# Editing a minibinder against the AbiEi antitoxin

The target is the transcriptional regulator AbiEi, a type IV toxin-antitoxin system antitoxin from the Terrabacteria group.

Target sequence: MNDKFRVEQMKERFKNKSFTSQDLYQFYLKYEPKLKQNTFRWRIYTLKQAGIISSVKRGTYRLESKKAFSPLINLSLKRMYNKIKVNFPYIEVSIWETNWLADYMIHQPRTDNIIIEVDKEAVEAVFALFQETKSNVFLNPNKHDVETYLMTGKRNIVVKNLVVESPIQLQDKIYVPKIEKIIVDLFVDKDLFIMYQGQELANIYEAFFETYSINQSTLNRYATKRKVKERLIDFIIKQTSIDKNNIYI

Starting binder: GLTIEEMIEQLKKVKGDPLVMLHAPLSVALMRKVANDPSLTDEEKQAKAKEILDHMKGFAKAREERAEQ

Co-folded model of the target and the binder:
């Protein structure tokens, strides 16, 4: 967002304090004396959508101060990622572990499942690569496999398809999912993530939206790609305390 | 030099252990993706295809050498 909405001046004016819609409107009127209320309402919407301001309560805002999602990437994740890239240098890879979710749960699971996602064409080859040296490797596990093997307190490796155009990020020289991908995938892949459903999912989402900067455009686009946008929004509205304005499409 | 189609035919002939046999079709799929990438020049396509072919040949050879130890 260039200087179109005077974001830098707004940040200086409202630094470290909450402000009302009226406060922000008066700020803009100093620069644009003829600013219409309808245009201002769209500007508020745009600023919220871009993650520049957030609601404190009805009609009251503050500058977004939430941190970027940057989970600790342990050495074993890096080694597994690099093993894949050495053997198959031309494929896309995203890796993460369910232990990243533990701190946000009421009942912390004893197991840690490593989620390796790769191009559809590479799934079998990557599975075979890890199966050569490890016994706890699972290819596209179904609900039965999850309930039987992935809830037992071992550190398991899951190999599955990386959804095309998944939001991933480069962190510590490896690709990991962006927070928006994790949010959507937990909702969509209910069998794989059976331990994280219901109240646990609501708690994870509440902690994520309170703690981290979440890009609403990215979230919406990926939820639409996975065909769950409306259902995901409905879950958040009905099952969490997350402010409705923080999940706008 | 080899055409990309000729490189694909070489990839299809690669033989080896079970991992080599999974990797070779993957290399074919990747080479076709390169050949059809509109963001690449013909020169870039040729270079990337050659890298894929050379990697697959080296991979198969390394796997064969381990089996002989």
């Amino acid at each position: 967002m260039n200087d179109k909405f005077r974001v830098e001046q707004m940040k200086e004016r409202f630094k470290n304090k909450s402000f009302t819609s009226q406060d922000l409107y008066q700020f803009y009127l100093k620069y644009e004396p003829k600013l219409k209320q309808n245009t201002f309402r769209w500007r508020i919407y745009t600023l919220k959508q871009a993650g520049i301001i957030s609601s404190v309560k009805r009609g009251t805002y503050r500058l977004e101060s939430k941190k970027a999602f940057s989970p600790l990437i342990n050495l074993s994740l890096k080694r597994m990622y690099n093993k894949i890239k050495v053997n198959f240098p031309y494929i896309e890879v995203s890796i993460w572990e369910t232990n990243w979710l533990a701190d946000y749960m009421i009942h912390q699971p004893r197991t840690d499942n490593i989620i390796i996602e790769v191009d559809k064409e590479a799934v079998e080859a990557v599975f075979a690569l890890f199966q050569e040296t490890k016994s706890n490797v699972f290819l596209n596990p179904n609900k039965h496999d999850v309930e039987t093997y992935l809830m037992t307190g071992k550190r398991n490796i899951v190999v599955k398809n990386l959804v095309v155009e998944s939001p991933i990020q480069l962190q510590d020289k490896i690709y990991v999912p962006k927070i928006e991908k994790i949010i959507v995938d937990l909702f969509v892949d209910k069998d794989l993530f059976i331990m994280y459903q219901g109240q646990e999912l609501a708690n994870i989402y509440e902690a994520f939206f309170e703690t981290y900067s979440i890009n609403q455009s990215t979230l919406n686009r990926y939820a639409t790609k996975r065909k769950v946008k409306e259902r995901l929004i409905d879950f958040i509205i009905k099952q969490t305390s997350i402010d409705k304005n923080n999940i706008y499409i | 030099g080899l055409t990309i189609e000729e490189m694909i035919e070489q990839l299809k002939k690669v033989k080896g252990d079970p991992l080599v046999m999974l990797h070779a079709p993957l290399s074919v799929a990747l080479m076709r993706k390169v050949a059809n990438d509109p963001s690449l020049t013909d020169e870039e396509k040729q270079a990337k295809a050659k890298e894929i072919l050379d990697h697959m040949k080296g991979f198969a050879k390394a796997r064969e050498e381990r089996a002989e130890q």

All structures and binding outcomes here are computational estimates, and none has been measured.

## L22A/H23Y

Does L22A/H23Y compromise recognition of the target?

Prediction: No, recognition is about the same as for the parent, meaning the best design so far.

Both edits sit in the binder's helix 2. L22 rests against target E124 and A125, whereas the smaller alanine reaches only A125. Tyrosine takes over histidine's contact with target F88. Elsewhere, the binder gains contacts with target E121 and E132 but loses the hydrogen bond from its H55 to the backbone of target N87. Gains and losses may cancel, and neither edit is kept.

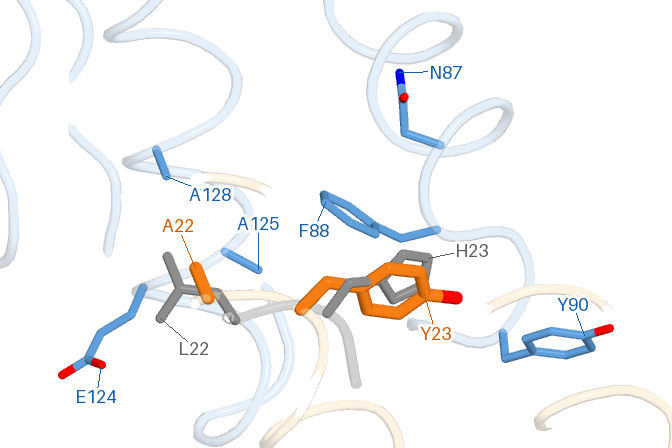
H23Y and L22A near target F88, E124 and A125, with old side chains in gray, new ones in orange and target residues in blue. Each close-up shows one of several predicted models, with close polar atoms joined by dashes; the text counts only contacts that most of the models share.

## L26R/F59E

How does L26R/F59E compare with the parent in affinity?

Prediction: It falls far short.

Binder L26, in helix 2, nestles among target F88, I91, E121 and A122, while F59, in helix 3, leans on target N87. With both replaced, the binder cannot be placed reliably. Putting charges where hydrophobic side chains met the target is probably costly, though either edit could be responsible.

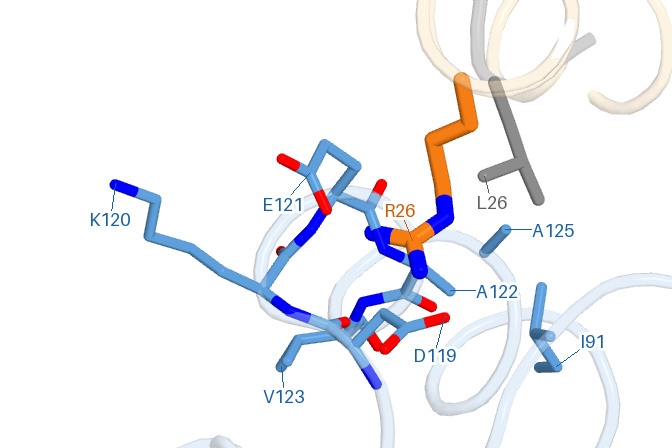
L26R, overlaid on the parent's pose, near target I91, E121 and A122.

## R63N

Would R63N make the binder better?

Prediction: Probably not; it looks much worse.

R63, in the binder's helix 3, forms a salt bridge with target E132. Asparagine is shorter and neutral, and the variant has no dependable bound structure. That suggests the charge pair is an important anchor.

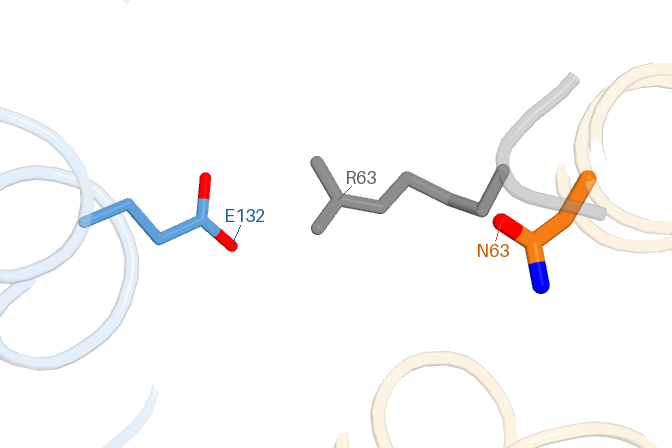
R63N and target E132.

## R63S

True or false: R63S would boost affinity for the target.

Prediction: False; affinity drops sharply.

Serine can form hydrogen bonds, but it has neither arginine's reach toward target E132 nor its positive charge. Again no convincing complex emerges, so a small polar group seems a poor substitute.

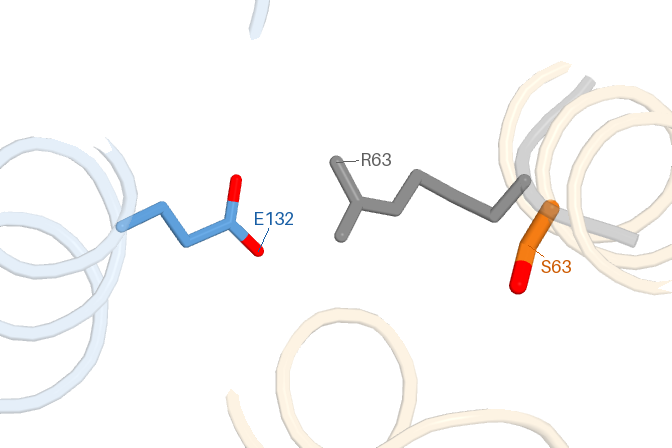
R63S, overlaid on the parent's pose, with target E132.

## H23R/L30A

Would H23R/L30A be preferred over the parent for engaging the target?

Prediction: No; the two bind about equally well.

In helix 2, arginine extends position 23 from target F88 alone to N87, F88 and P89, and hydrogen-bonds to the N87 backbone. Alanine at 30 still touches target Y90, as leucine did. However, binder H55 gives up its N87 bond and its P89 contact while gaining a bond to Y90, and binder L26 loses target I91. The contacts appear to be redistributed with no net benefit, and the parent stays.

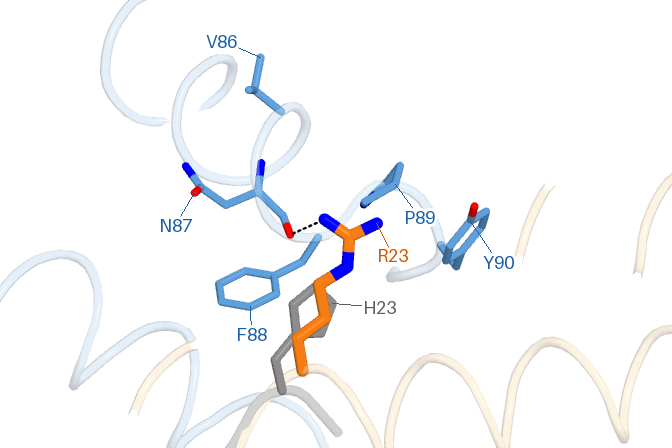
H23R beside target N87, F88 and P89.

## R63D

Could R63D give the binder a tighter hold on the target?

Prediction: No, a far looser hold.

Aspartate replaces the salt bridge to target E132 with a like charge, and the binder's position becomes uncertain. Repulsion may contribute, but the neutral replacements also fare badly, so losing arginine could be explanation enough.

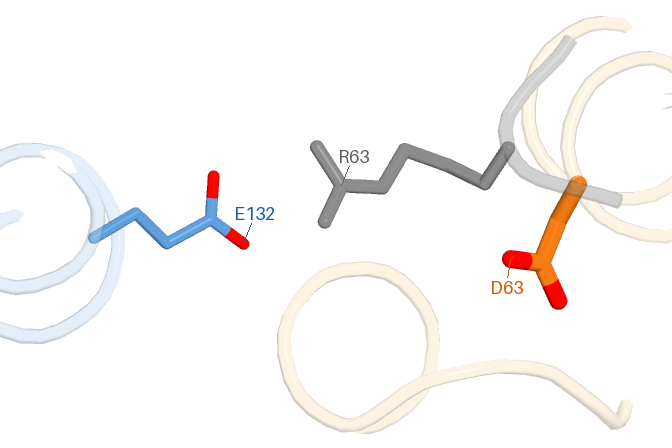
R63D, overlaid on the parent's pose, with target E132.

## H23F/L26H

Does H23F/L26H compromise recognition of the target?

Prediction: Yes, severely.

No trustworthy binding arrangement is found. Phenylalanine at 23 should be chemically compatible with target F88, while histidine at 26 brings a polar ring to leucine's largely nonpolar spot by target F88, I91 and A122. Position 26 is the likelier culprit, since it also changes in L26R/F59E, but neither variant isolates it.

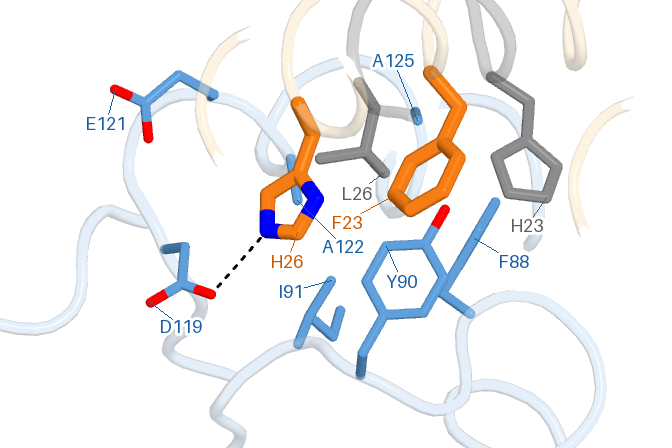
L26H and H23F near target F88, I91, E121 and A122.

## P25K

How does the affinity of P25K compare with the parent's?

Prediction: It outperforms the parent.

P25, in the binder's helix 2, makes no consistent contact with the target. Lysine reaches target E124 to form a salt bridge, and binder A29 now touches target E121. The new charge pair is a natural explanation, and removing a proline may also steady the helix. P25K becomes the parent.

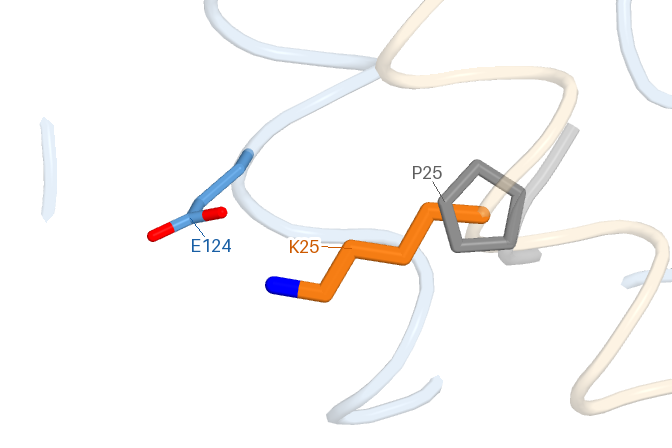
P25K and target E124.

## T3S/A67R

Would T3S/A67R make the binder better?

Prediction: Probably not; it looks essentially unchanged.

Binder position 3 lies in the opening loop, and position 67 near the end of helix 3. Neither holds a contact with the target before or after editing. An added positive charge seems to offer little without a partner, and these edits are left behind.

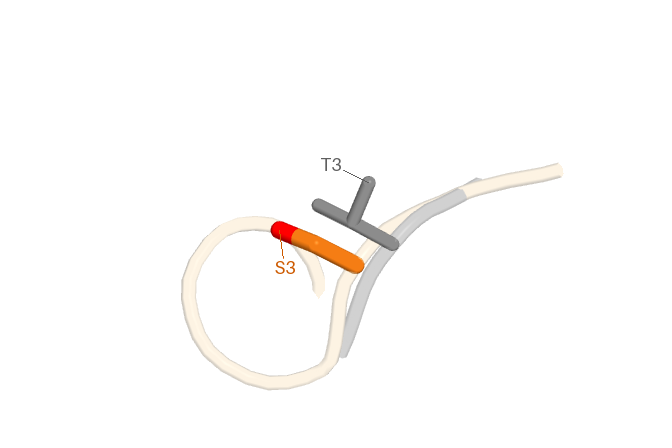
T3S, with no target residue close enough to draw.

## R63Q

True or false: R63Q would raise affinity for the target.

Prediction: False; affinity goes down a long way.

Glutamine trades the salt bridge to target E132 for a hydrogen bond. Binder R66 steps in with its own salt bridge to E132, L19 also touches that residue, and the like-charge encounter between binder D17 and E132 disappears. These apparent compensations leave the large loss hard to explain from contacts alone. Together with the other replacements, the result points to a need for a long, positive side chain at 63 itself.

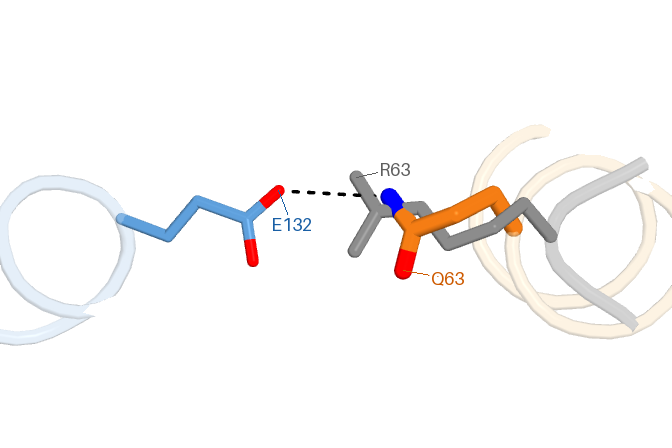
R63Q and target E132.

## H23Y/K48L

Would H23Y/K48L be preferred over the parent for engaging the target?

Prediction: Yes, it binds better.

Tyrosine at 23 keeps the contact with target F88 and offers a larger ring. In helix 3, K48 has no lasting target contact, but leucine there settles against target Y90. Binder F59 adds a contact with F88, and L19 with target A125. Two hydrogen bonds are lost, from binder E51 to target Y90 and from binder H55 to target N87.

Better hydrophobic packing plausibly outweighs those bonds, although the credit cannot be divided between the edits. Both join P25K in the new parent.

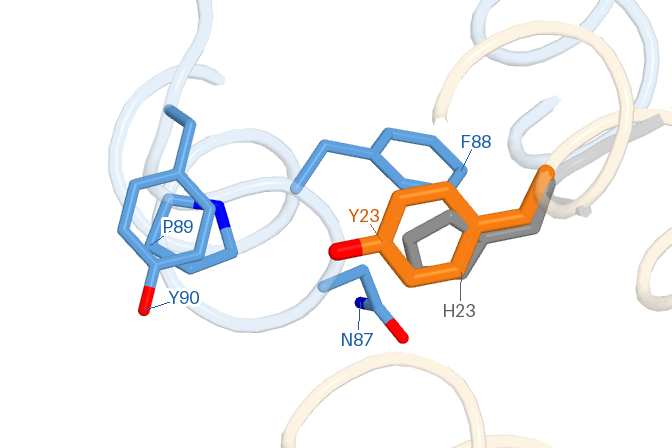
H23Y beside target N87, F88, P89 and Y90.

## G1S/Y23H

Could G1S/Y23H tighten the binder's hold on the target?

Prediction: No, the hold loosens.

Binder position 1, at the tip of the opening loop, engages nothing as glycine or serine. Histidine at 23 still meets target F88, and the two hydrogen bonds return. But the contacts of binder L48 with target Y90, F59 with F88 and L19 with A125 all vanish. Tyrosine may therefore support packing beyond its own position, though an effect of G1S cannot be excluded. Y23 stays.

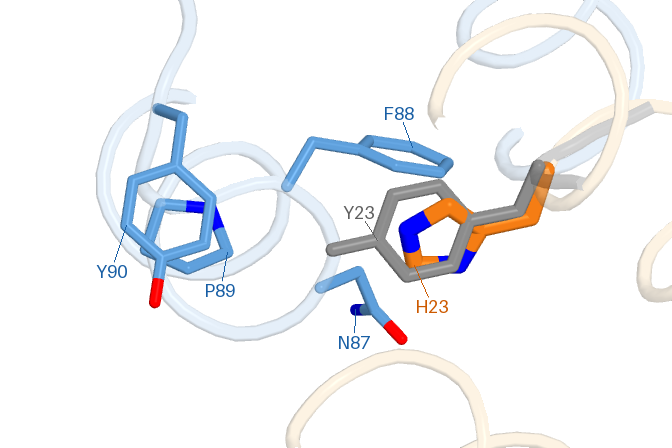
Y23H beside target N87, F88, P89 and Y90.

## L19D

Does L19D compromise recognition of the target?

Prediction: Yes, recognition is badly compromised.

L19, in the binder's helix 2, covers a hydrophobic patch made by target A125, A128 and L129. With aspartate, the complex can no longer be modelled with confidence. A short, charged side chain is likely a poor cover for this patch, particularly with the negative target E132 nearby.

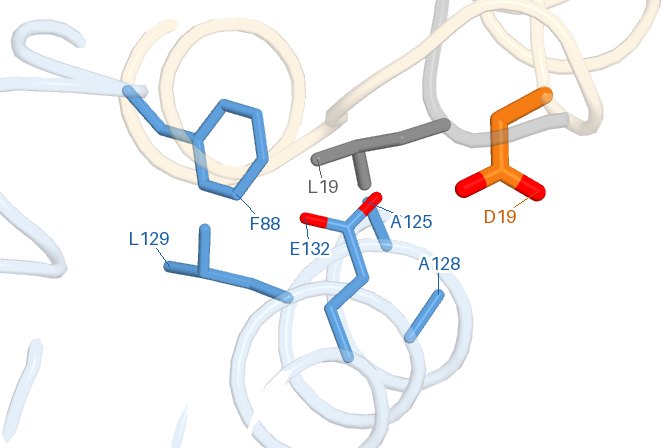
L19D, overlaid on the parent's pose, near target A125, A128, L129 and E132.

## L22M

How does L22M measure up to the parent in affinity?

Prediction: It falls short.

Leucine at binder position 22 lies against target E124 and A125. Methionine keeps A125 but swaps E124 for A128. Both side chains are hydrophobic, so the difference may lie in shape, with branched leucine fitting better than the longer, more flexible methionine.

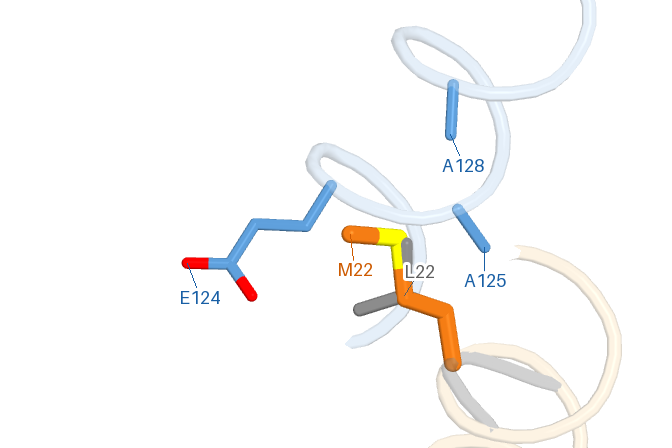
L22M near target E124, A125 and A128.

## L22T/K25M

Would L22T/K25M improve the binder?

Prediction: Probably not; it looks far worse.

Both helix 2 positions lose touch with target E124. Threonine at 22 retains only target A125, and methionine at 25 gives up the salt bridge without finding another partner. Binder L19 also loses A125, and F59 loses target F88. Removing the charge pair probably matters, given the benefit of P25K, but threonine may share the blame.

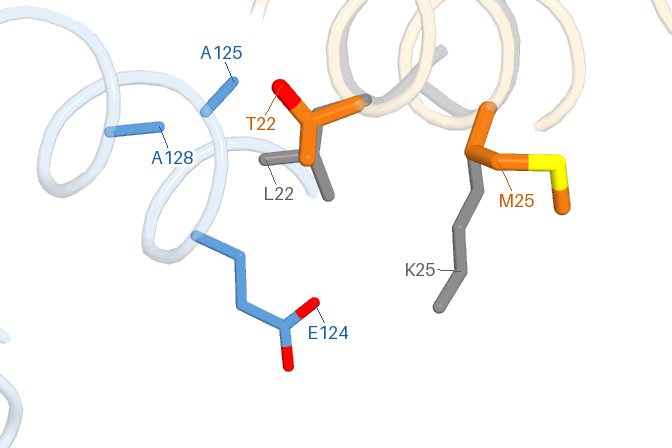
L22T and K25M near target E124, A125 and A128.

## L19T/L22I

True or false: L19T/L22I would boost affinity for the target.

Prediction: False; affinity falls steeply.

Isoleucine at 22 preserves leucine's contacts with target E124 and A125. Threonine at 19 abandons target A125, A128 and L129 for a hydrogen bond to E132. Binder E51 gains a bond to target Y90, while L26 loses target I91 and F59 loses target N87. As with L19D, the lost hydrophobic cover is the likely cause, although isoleucine is not tested alone.

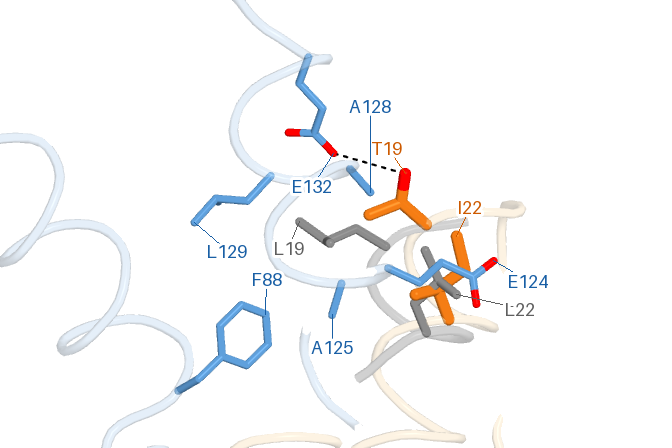
L19T and L22I near target E124, A125, A128, L129 and E132.

## What this target wants

The best design overall carries H23Y/P25K/K48L. It is predicted to bind far better than the starting binder, with a confidently modelled interface.

Final binder: GLTIEEMIEQLKKVKGDPLVMLYAKLSVALMRKVANDPSLTDEEKQALAKEILDHMKGFAKAREERAEQ

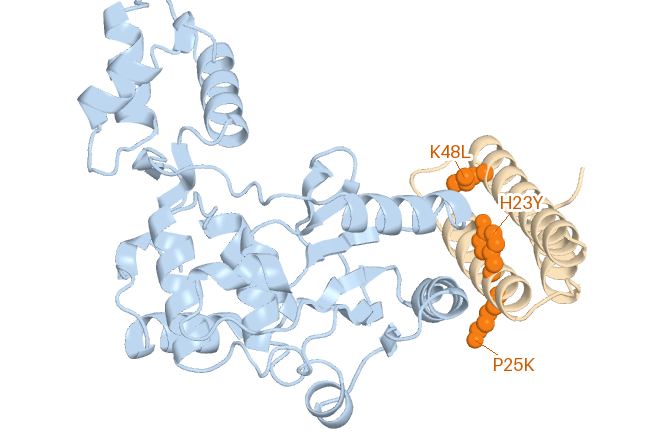
The final complex, with the target in pale blue, the binder in pale orange and the changed side chains as orange spheres.

The predictions favor a hydrophobic core of contacts along helix 2. Binder L19 covers target A125, A128 and L129, L22 fits against E124 and A125, and L26 sits among F88, I91, E121 and A122. The target's loop from N87 to I91 appears to suit aromatic and aliphatic partners: binder Y23 and F59 meet F88, L48 and I52 meet Y90, H55 meets P89 and Y90, and L30 meets I91.

They also favor long, positive side chains facing the target's glutamates. Binder R63 with target E132 and K25 with E124 are both supported by single edits. Binder K33 pairs with E121 in the final model too, though it is never varied.

The changes to avoid, on these predictions, are short or neutral replacements for R63, polar residues at 19, methionine at 22 and loss of the lysine at 25. Polar or charged residues at 26 and 59 also look risky, on the weaker evidence of paired edits. Here, an extra hydrogen bond is not expected to make up for lost hydrophobic packing or a lost salt bridge.